The target is a DUF3277 domain-containing protein from Pseudomonadota.

Target sequence: MELTHVIVPKTSIGGVTIGENISKVQARLSGRYKTENGAHSLTIENGLITAYHDADGIISALSCNADFKGNFENRLWPGMTVADVLKHSRQQVAWSGFVQIDQISGVGLSLPEECDDFDALTDHLDLDFVFNELWVYVF

Starting nanobody, numbered sequentially along its chain: QLQLVESGGGLVQAGGSMRLSCAASGFTLGPYVGWHRQAPGKQRELVAKILFGKIYYDDSVKGRFTISRDNTKNTVYLQMNSLKVEDTAVYYCAAKQVIDDEPYTYWGQGTQVTVSS

Predicted starting complex, target first:
Amino acid sequence: MELTHVIVPKTSIGGVTIGENISKVQARLSGRYKTENGAHSLTIENGLITAYHDADGIISALSCNADFKGNFENRLWPGMTVADVLKHSRQQVAWSGFVQIDQISGVGLSLPEECDDFDALTDHLDLDFVFNELWVYVF
Amino acid sequence: QLQLVESGGGLVQAGGSMRLSCAASGFTLGPYVGWHRQAPGKQRELVAKILFGKIYYDDSVKGRFTISRDNTKNTVYLQMNSLKVEDTAVYYCAAKQVIDDEPYTYWGQGTQVTVSS
Repeated sequence: MELTHVIVPKTSIGGVTIGENISKVQARLSGRYKTENGAHSLTIENGLITAYHDADGIISALSCNADFKGNFENRLWPGMTVADVLKHSRQQVAWSGFVQIDQISGVGLSLPEECDDFDALTDHLDLDFVFNELWVYVF
Repeated sequence: QLQLVESGGGLVQAGGSMRLSCAASGFTLGPYVGWHRQAPGKQRELVAKILFGKIYYDDSVKGRFTISRDNTKNTVYLQMNSLKVEDTAVYYCAAKQVIDDEPYTYWGQGTQVTVSS
């Protein structure tokens, strides 16, 4: 299988899909892409895409790093700054450790590890702060 | 009726171990679970969390504490080893949920951990 540049909220990053079994995903990627198993994750191309899975290997969330070339509707991409987020959205809320924009469910930017909440995105983050991860998830 | 209930706290000698448990009732734990602590006169701080299997530890507890969860028991745990007097605090578990597209954070009532020299 070949990775794409597509981000689909609640569903997929690069063709890797929530609900799939990581063993089948890894088998389809083998020989073409580097993969590494963690206790709860399958890391693809050194974190270009990471699949997070349960004990049965079922993918429940995905992330991508700033090397990933895709975006969601030209509004969300890994590597955005706070300034970029403010320019491309009207509302920003904390959503279970993510920045959600404009009520768009199932896709968001990872907040820093110690930053779980905010009233305004700039309460604790400078305009040049870089969000290094974009996540796709289902709750 | 929705609640998180911590247990397992108490008094322990420095160098000792303790395991905290946090059981959710009235709701099923979602992808985010965490442990926080608040020492006297200090702000509540994140100790450890699990987000979709990705685990974070505060630098002060890394290598000594282990967070885990058991979804069949709807419970999250914190195993604390090599305890120090500085670990003395009220420990709270937290669960972040999304209900009807709205984010919620549930907090437990807290359990006291006291580490004596």

All structures and outcomes here are computed predictions, and binding has not been measured.

## Trial 1

Methionine in place of the binder's Pro31 (CDR1), with lysine in place of Gly53 (CDR2), is predicted to be severely damaging. Pro31 originally rests against target Phe139, while Gly53 grazes target His40. The variant cannot be placed reliably on the target, and neither edit can be singled out.

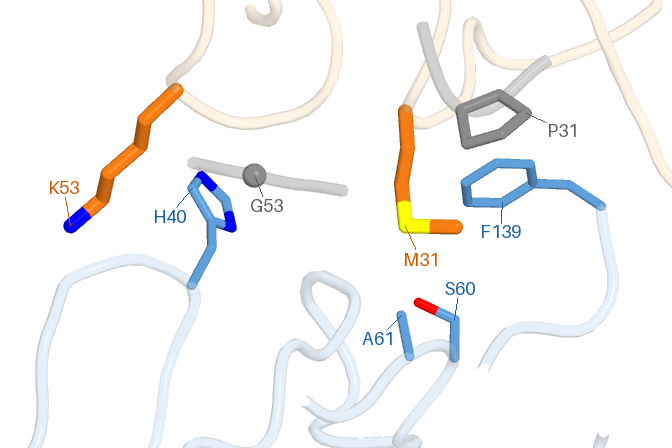
Methionine and lysine in place of Pro31 and Gly53, with old side chains gray, new ones orange, and target His40, Ser60, Ala61 and Phe139 blue. Only one of the repeated predictions is pictured each time, with dashes for its possible hydrogen bonds; the text counts only contacts that most of the models share.

## Trial 2

Tryptophan in place of Phe52 (CDR2) and threonine in place of Val98 (CDR3) are together predicted to be highly damaging. Phe52 sits among target Tyr52, Phe98, Trp135, Tyr137 and Phe139, and Val98 meets target Trp95 and Phe139. No dependable complex emerges; the larger ring may crowd the aromatic cluster, though threonine could also contribute.

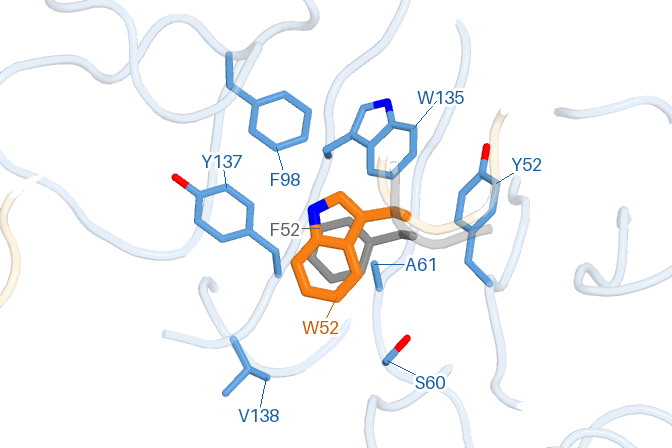
Tryptophan in place of Phe52, among target Tyr52, Phe98, Trp135 and Tyr137.

## Trial 3

Combining glutamate in place of Phe52 with phenylalanine in place of Gln97 (CDR3) is predicted to be severely damaging. The binder's placement becomes uncertain. Since Gln97 has no consistent target contact, the likelier cause is exchanging a ring for a charge within the aromatic cluster.

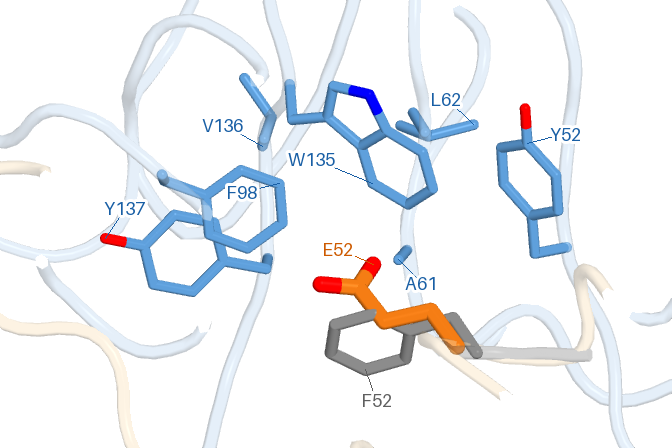
Glutamate in place of Phe52, overlaid on the earlier pose with target Tyr52, Phe98, Trp135 and Tyr137.

## Trial 4

Arginine in place of Pro103 (CDR3) is predicted to be advantageous, and this variant becomes the working design. Proline touches only target Trp95. Arginine keeps that contact, reaches target Val93 and Asp117, hydrogen-bonds to the target backbone at Ala94 and Phe118, and forms a salt bridge with target Asp119. Its length and positive charge appear to suit this partly nonpolar, partly acidic surface.

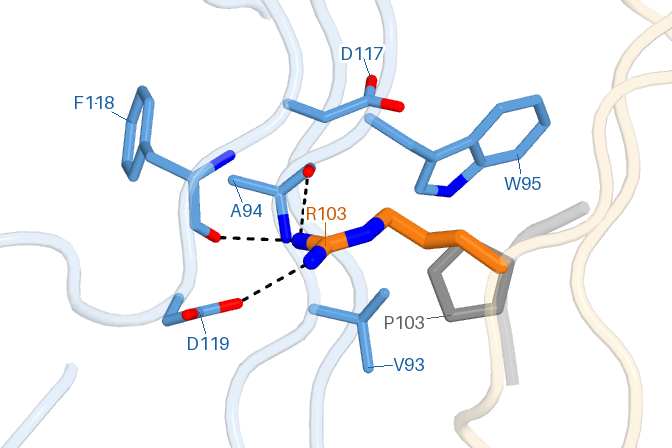
Arginine in place of Pro103 near target Trp95, Asp117 and Asp119, with the old binder overlaid on the new pose.

## Trial 5

Leucine in place of Val98 is predicted to be tolerated, with no clear gain, so valine stays. Both touch target Val93 and Trp95, and leucine also reaches target Gln100. Losses elsewhere, including a salt bridge from binder Lys96 to target Asp117, may offset that addition.

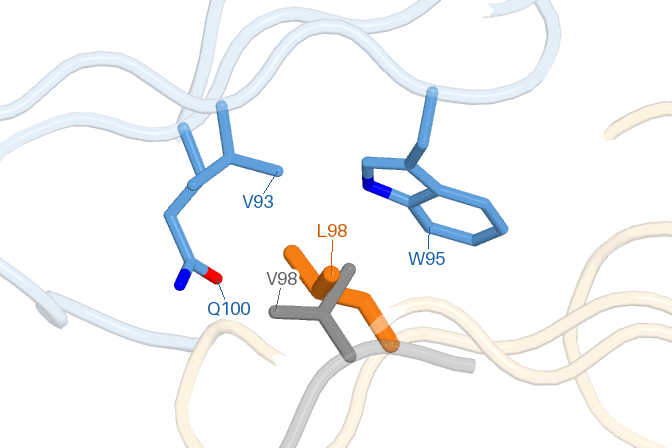
Leucine in place of Val98, beside target Val93, Trp95 and Gln100.

## Trial 6

Glutamate in place of Gly53, paired with leucine in place of Thr105 (CDR3), is predicted to be advantageous, and both are carried forward. Glutamate lies against target Tyr52 and Trp135, which glycine only brushes. Leucine meets target Trp95, whereas threonine has no stable partner. Added packing at either site could explain the gain.

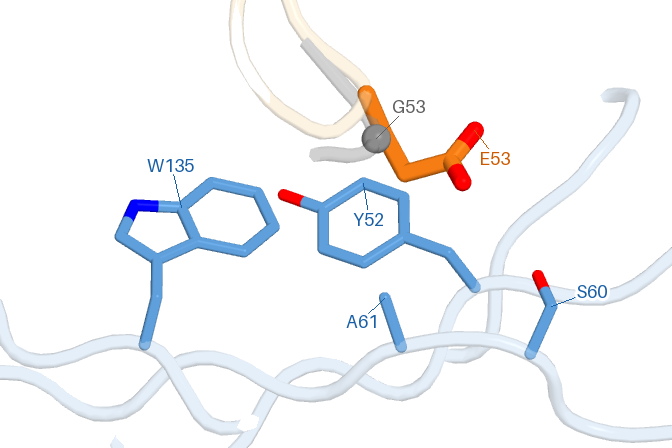
Glutamate in place of Gly53, beside target Tyr52 and Trp135.

## Trial 7

Valine in place of Gln97 is predicted to be damaging. The backbone hydrogen bond to target Trp95 survives, but binder Leu51 loses target Phe98 and binder Val98 loses target Gln100. Other contacts form, so the cause is unclear.

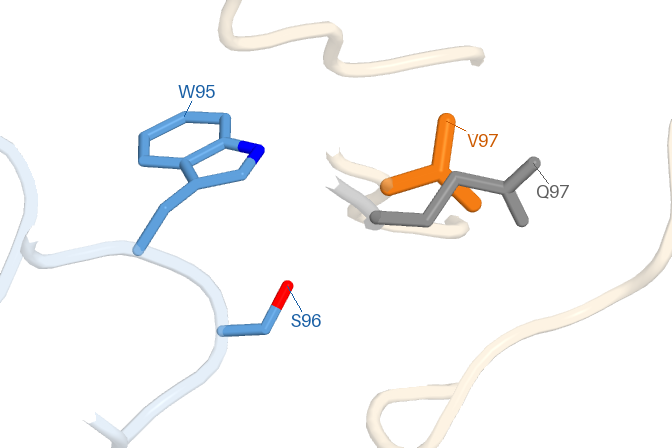
Valine in place of Gln97, near target Trp95 and Ser96.

## Trial 8

Together, tyrosine in place of Gly30 (CDR1) and methionine in place of Glu53 are predicted to be strongly damaging. Glycine skims target Phe139, whereas tyrosine hydrogen-bonds to target Ser60. Methionine keeps target Tyr52 but loses Trp135, and binder Pro31 parts from target Tyr137. The lost aromatic contacts may outweigh the new bond.

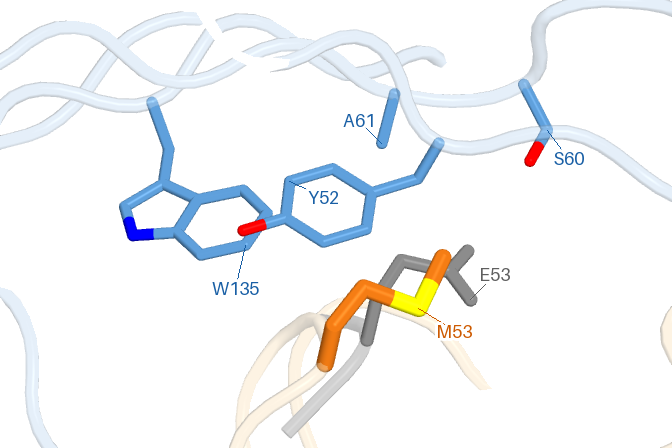
Methionine in place of Glu53, with target Tyr52 and Trp135.

## Trial 9

Isoleucine in place of Leu105 is predicted to be tolerated but neutral, and the working design keeps leucine. Both isomers lean on target Trp95, suggesting that their branching matters little here.

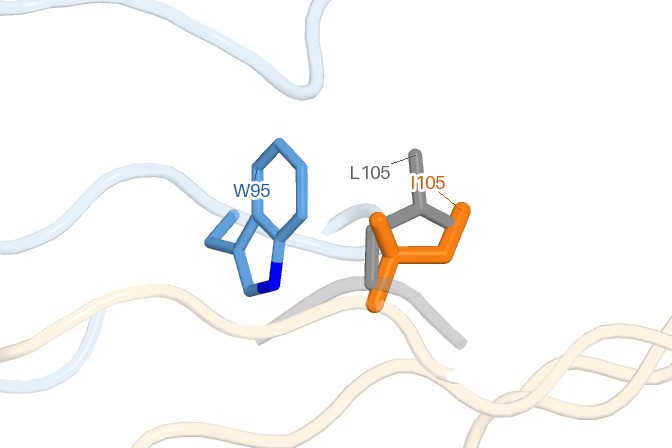
Isoleucine in place of Leu105, beside target Trp95.

## Trial 10

Leucine in place of Gly30 plus histidine in place of Leu51 (CDR2) is predicted to be severely damaging. Leu51 lies against target Gly97 and Phe98 in the working design, but the variant has no well-defined placement. A more polar residue on that patch, added bulk at position 30, or both may be responsible.

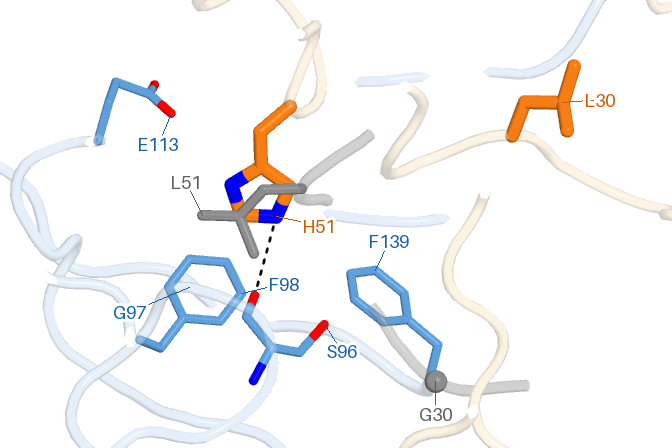
Histidine and leucine in place of Leu51 and Gly30, with target Gly97, Phe98 and Phe139.

## Trial 11

On its own, serine in place of Gly30 is predicted to be damaging. Serine finds no lasting partner, and neighbouring Pro31 loses target Tyr137. Because even a small side chain carries a cost, the loop may depend on glycine's backbone freedom.

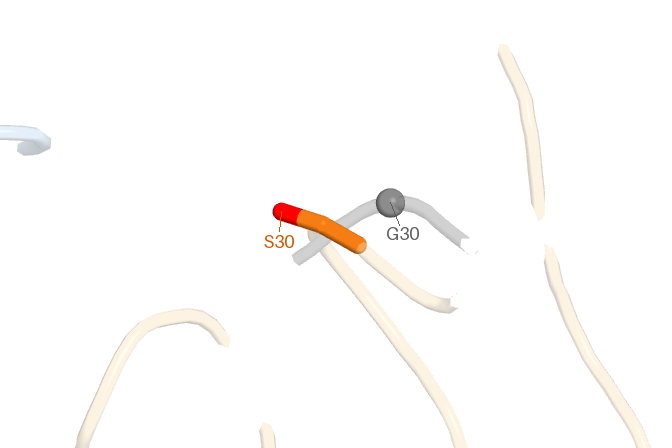
Serine in place of Gly30, with the old binder overlaid on the new pose.

## Trial 12

Glutamine in place of Tyr32 (CDR1) and leucine in place of Lys54 (CDR2) are jointly predicted to be highly damaging. Their respective contacts with target Ser96 and Trp135 persist, but leucine cannot reproduce lysine's salt bridge to target Glu133. That loss may contribute, as may reduced packing at binder Pro31, Glu53 and Val98.

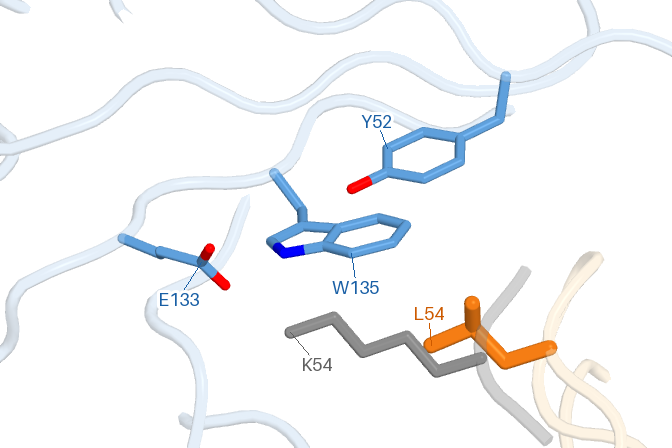
Leucine in place of Lys54, near target Tyr52, Glu133 and Trp135.

## Trial 13

Asparagine in place of Gly30, with arginine in place of Gln97, is predicted to be strongly damaging. Asparagine makes no persistent contact, and position 97 loses its backbone hydrogen bond to target Trp95. The binder shifts, separating CDR1 from target Ser96, Phe98 and Tyr137. Either edit could drive this movement.

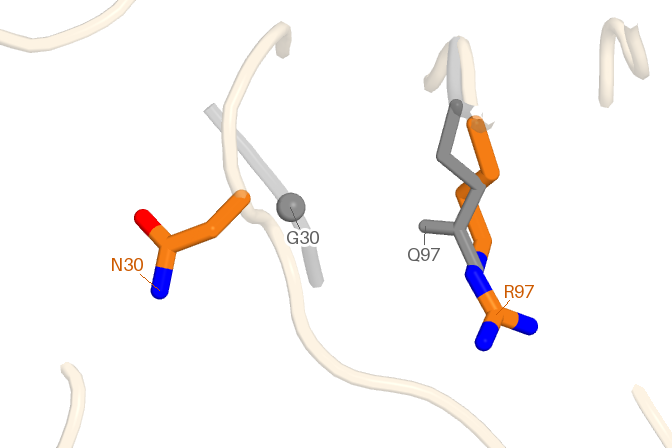
Arginine and asparagine in place of Gln97 and Gly30, with the old binder overlaid on the new pose.

## Trial 14

Glutamate in place of Val98 is predicted to be advantageous and enters the working design. Valine simply rests against target Val93, Trp95 and Gln100, whereas glutamate hydrogen-bonds to Trp95 and Gln100 and reaches target Phe139. The binder repositions, its Tyr32 bonding to target Asp116 and its Lys49 to the backbone of target Glu113. The carboxylate probably helps by accepting hydrogen bonds that valine's side chain cannot.

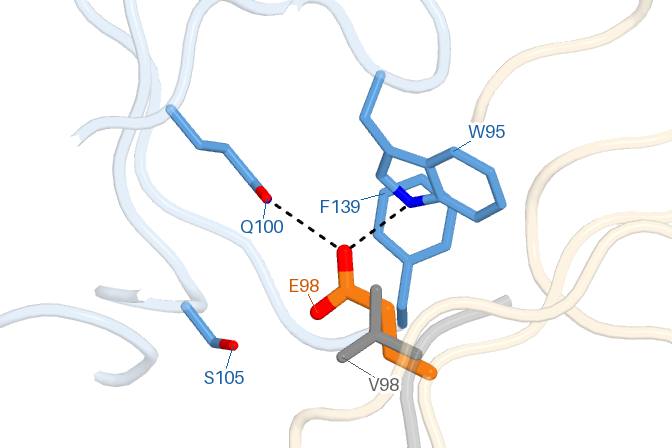
Glutamate in place of Val98 near target Trp95, Gln100, Ser105 and Phe139, with the old binder overlaid on the new pose.

## Trial 15

Pairing asparagine in place of Tyr56 (CDR2) with tyrosine in place of Lys96 (CDR3) is predicted to be severely damaging. Tyr56 contacts target Glu113 and Glu114, while Lys96 runs along target Trp95 and Ser96 and forms salt bridges with Asp116 and Asp117. The variant yields no reliable complex. Losing the positive charge is a plausible cause, though it is not tested alone.

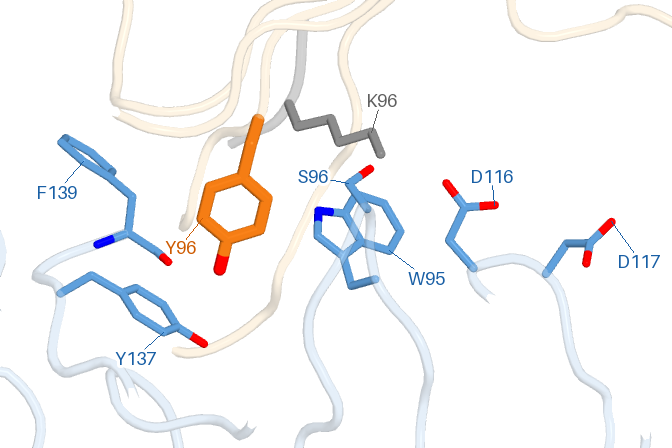
Tyrosine in place of Lys96, near target Trp95, Ser96, Asp116 and Asp117.

## Trial 16

Lysine in place of Arg103 is predicted to be tolerated, making little difference, and arginine remains. Lysine preserves the contact with target Trp95 and the hydrogen bond to target Gln100, so either long, basic side chain seems to serve.

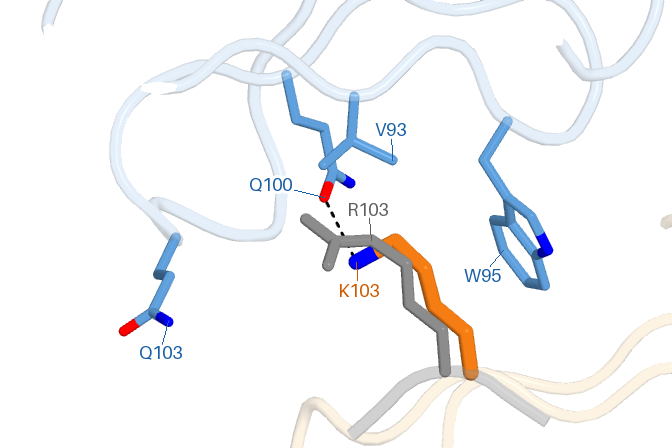
Lysine in place of Arg103, beside target Val93, Trp95 and Gln100.

## Trial 17

Threonine in place of both Gln97 and Leu105 is predicted to be advantageous, and the working design takes both edits. Thr97 only brushes target Trp95 and Phe139. Thr105, the starting residue restored, exchanges leucine's packing against Trp95 for a hydrogen bond, while binder Glu98 trades its bond to Trp95 for one to target Ser105. This rearrangement may underlie the gain, but the edits' separate effects are unknown.

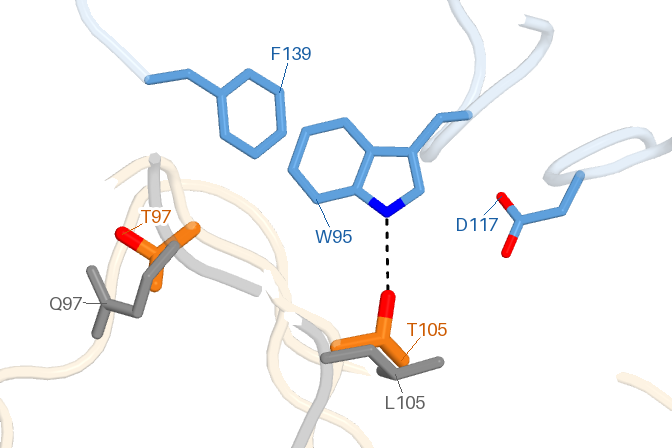
Threonine in place of Leu105 and Gln97, with target Trp95, Asp117 and Phe139.

## Trial 18

Aspartate in place of Thr105 is predicted to be damaging. The hydrogen bond to target Trp95 disappears, and the new carboxylate sits close to target Asp117, where repulsion is likely.

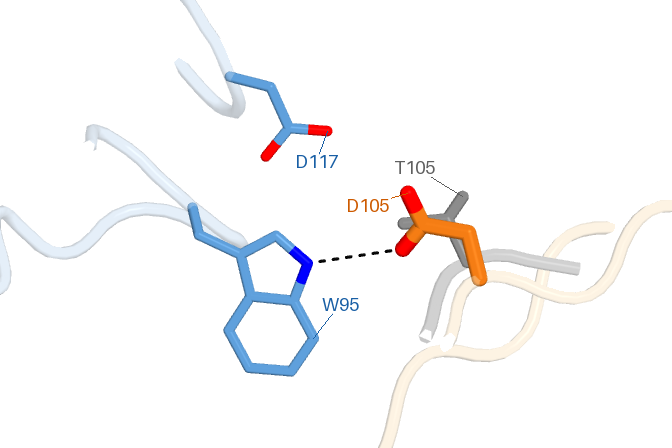
Aspartate in place of Thr105, near target Trp95 and Asp117.

## Final design

The design from trial 17 is the best overall, predicted to be far better than the start and modelled with a confident interface. It carries glutamate in place of Gly53, threonine in place of Gln97, glutamate in place of Val98 and arginine in place of Pro103.

Final sequence: QLQLVESGGGLVQAGGSMRLSCAASGFTLGPYVGWHRQAPGKQRELVAKILFEKIYYDDSVKGRFTISRDNTKNTVYLQMNSLKVEDTAVYYCAAKTEIDDERYTYWGQGTQVTVSS

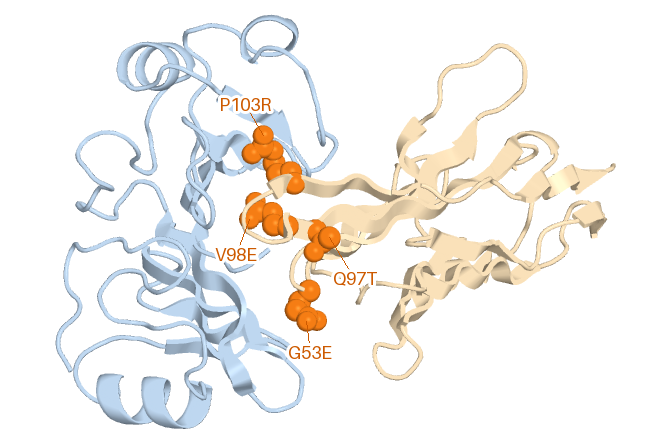
The final complex, with the target pale blue, the binder pale orange and side chains that differ from the start as orange spheres.

## What the predictions favor

In CDR2, the predictions favor Phe52 within the target's cluster of Phe98, Trp135, Tyr137 and Phe139, supported by nonpolar Leu51 and the long side chains of Glu53 and Lys54. The target's acidic loop suits basic and aromatic partners: binder Lys49 and Lys96 pair with its aspartates, while Tyr32 and Tyr56 lie along it. These preferences are inferred from contacts and paired edits.

Around target Trp95 and Gln100, single edits favor a hydrogen-bond acceptor, glutamate, at binder position 98 and a long, basic residue at 103. With Glu98 present, threonines at 97 and 105 are favored as a pair.

The predictions argue against replacing binder Gly30, placing valine at 97, or putting a negative charge at 105 beside target Asp117. Replacing Pro31, Tyr32, Leu51, Phe52, Lys54, Tyr56 or Lys96 in the binder also looks risky, although each is changed only alongside another residue.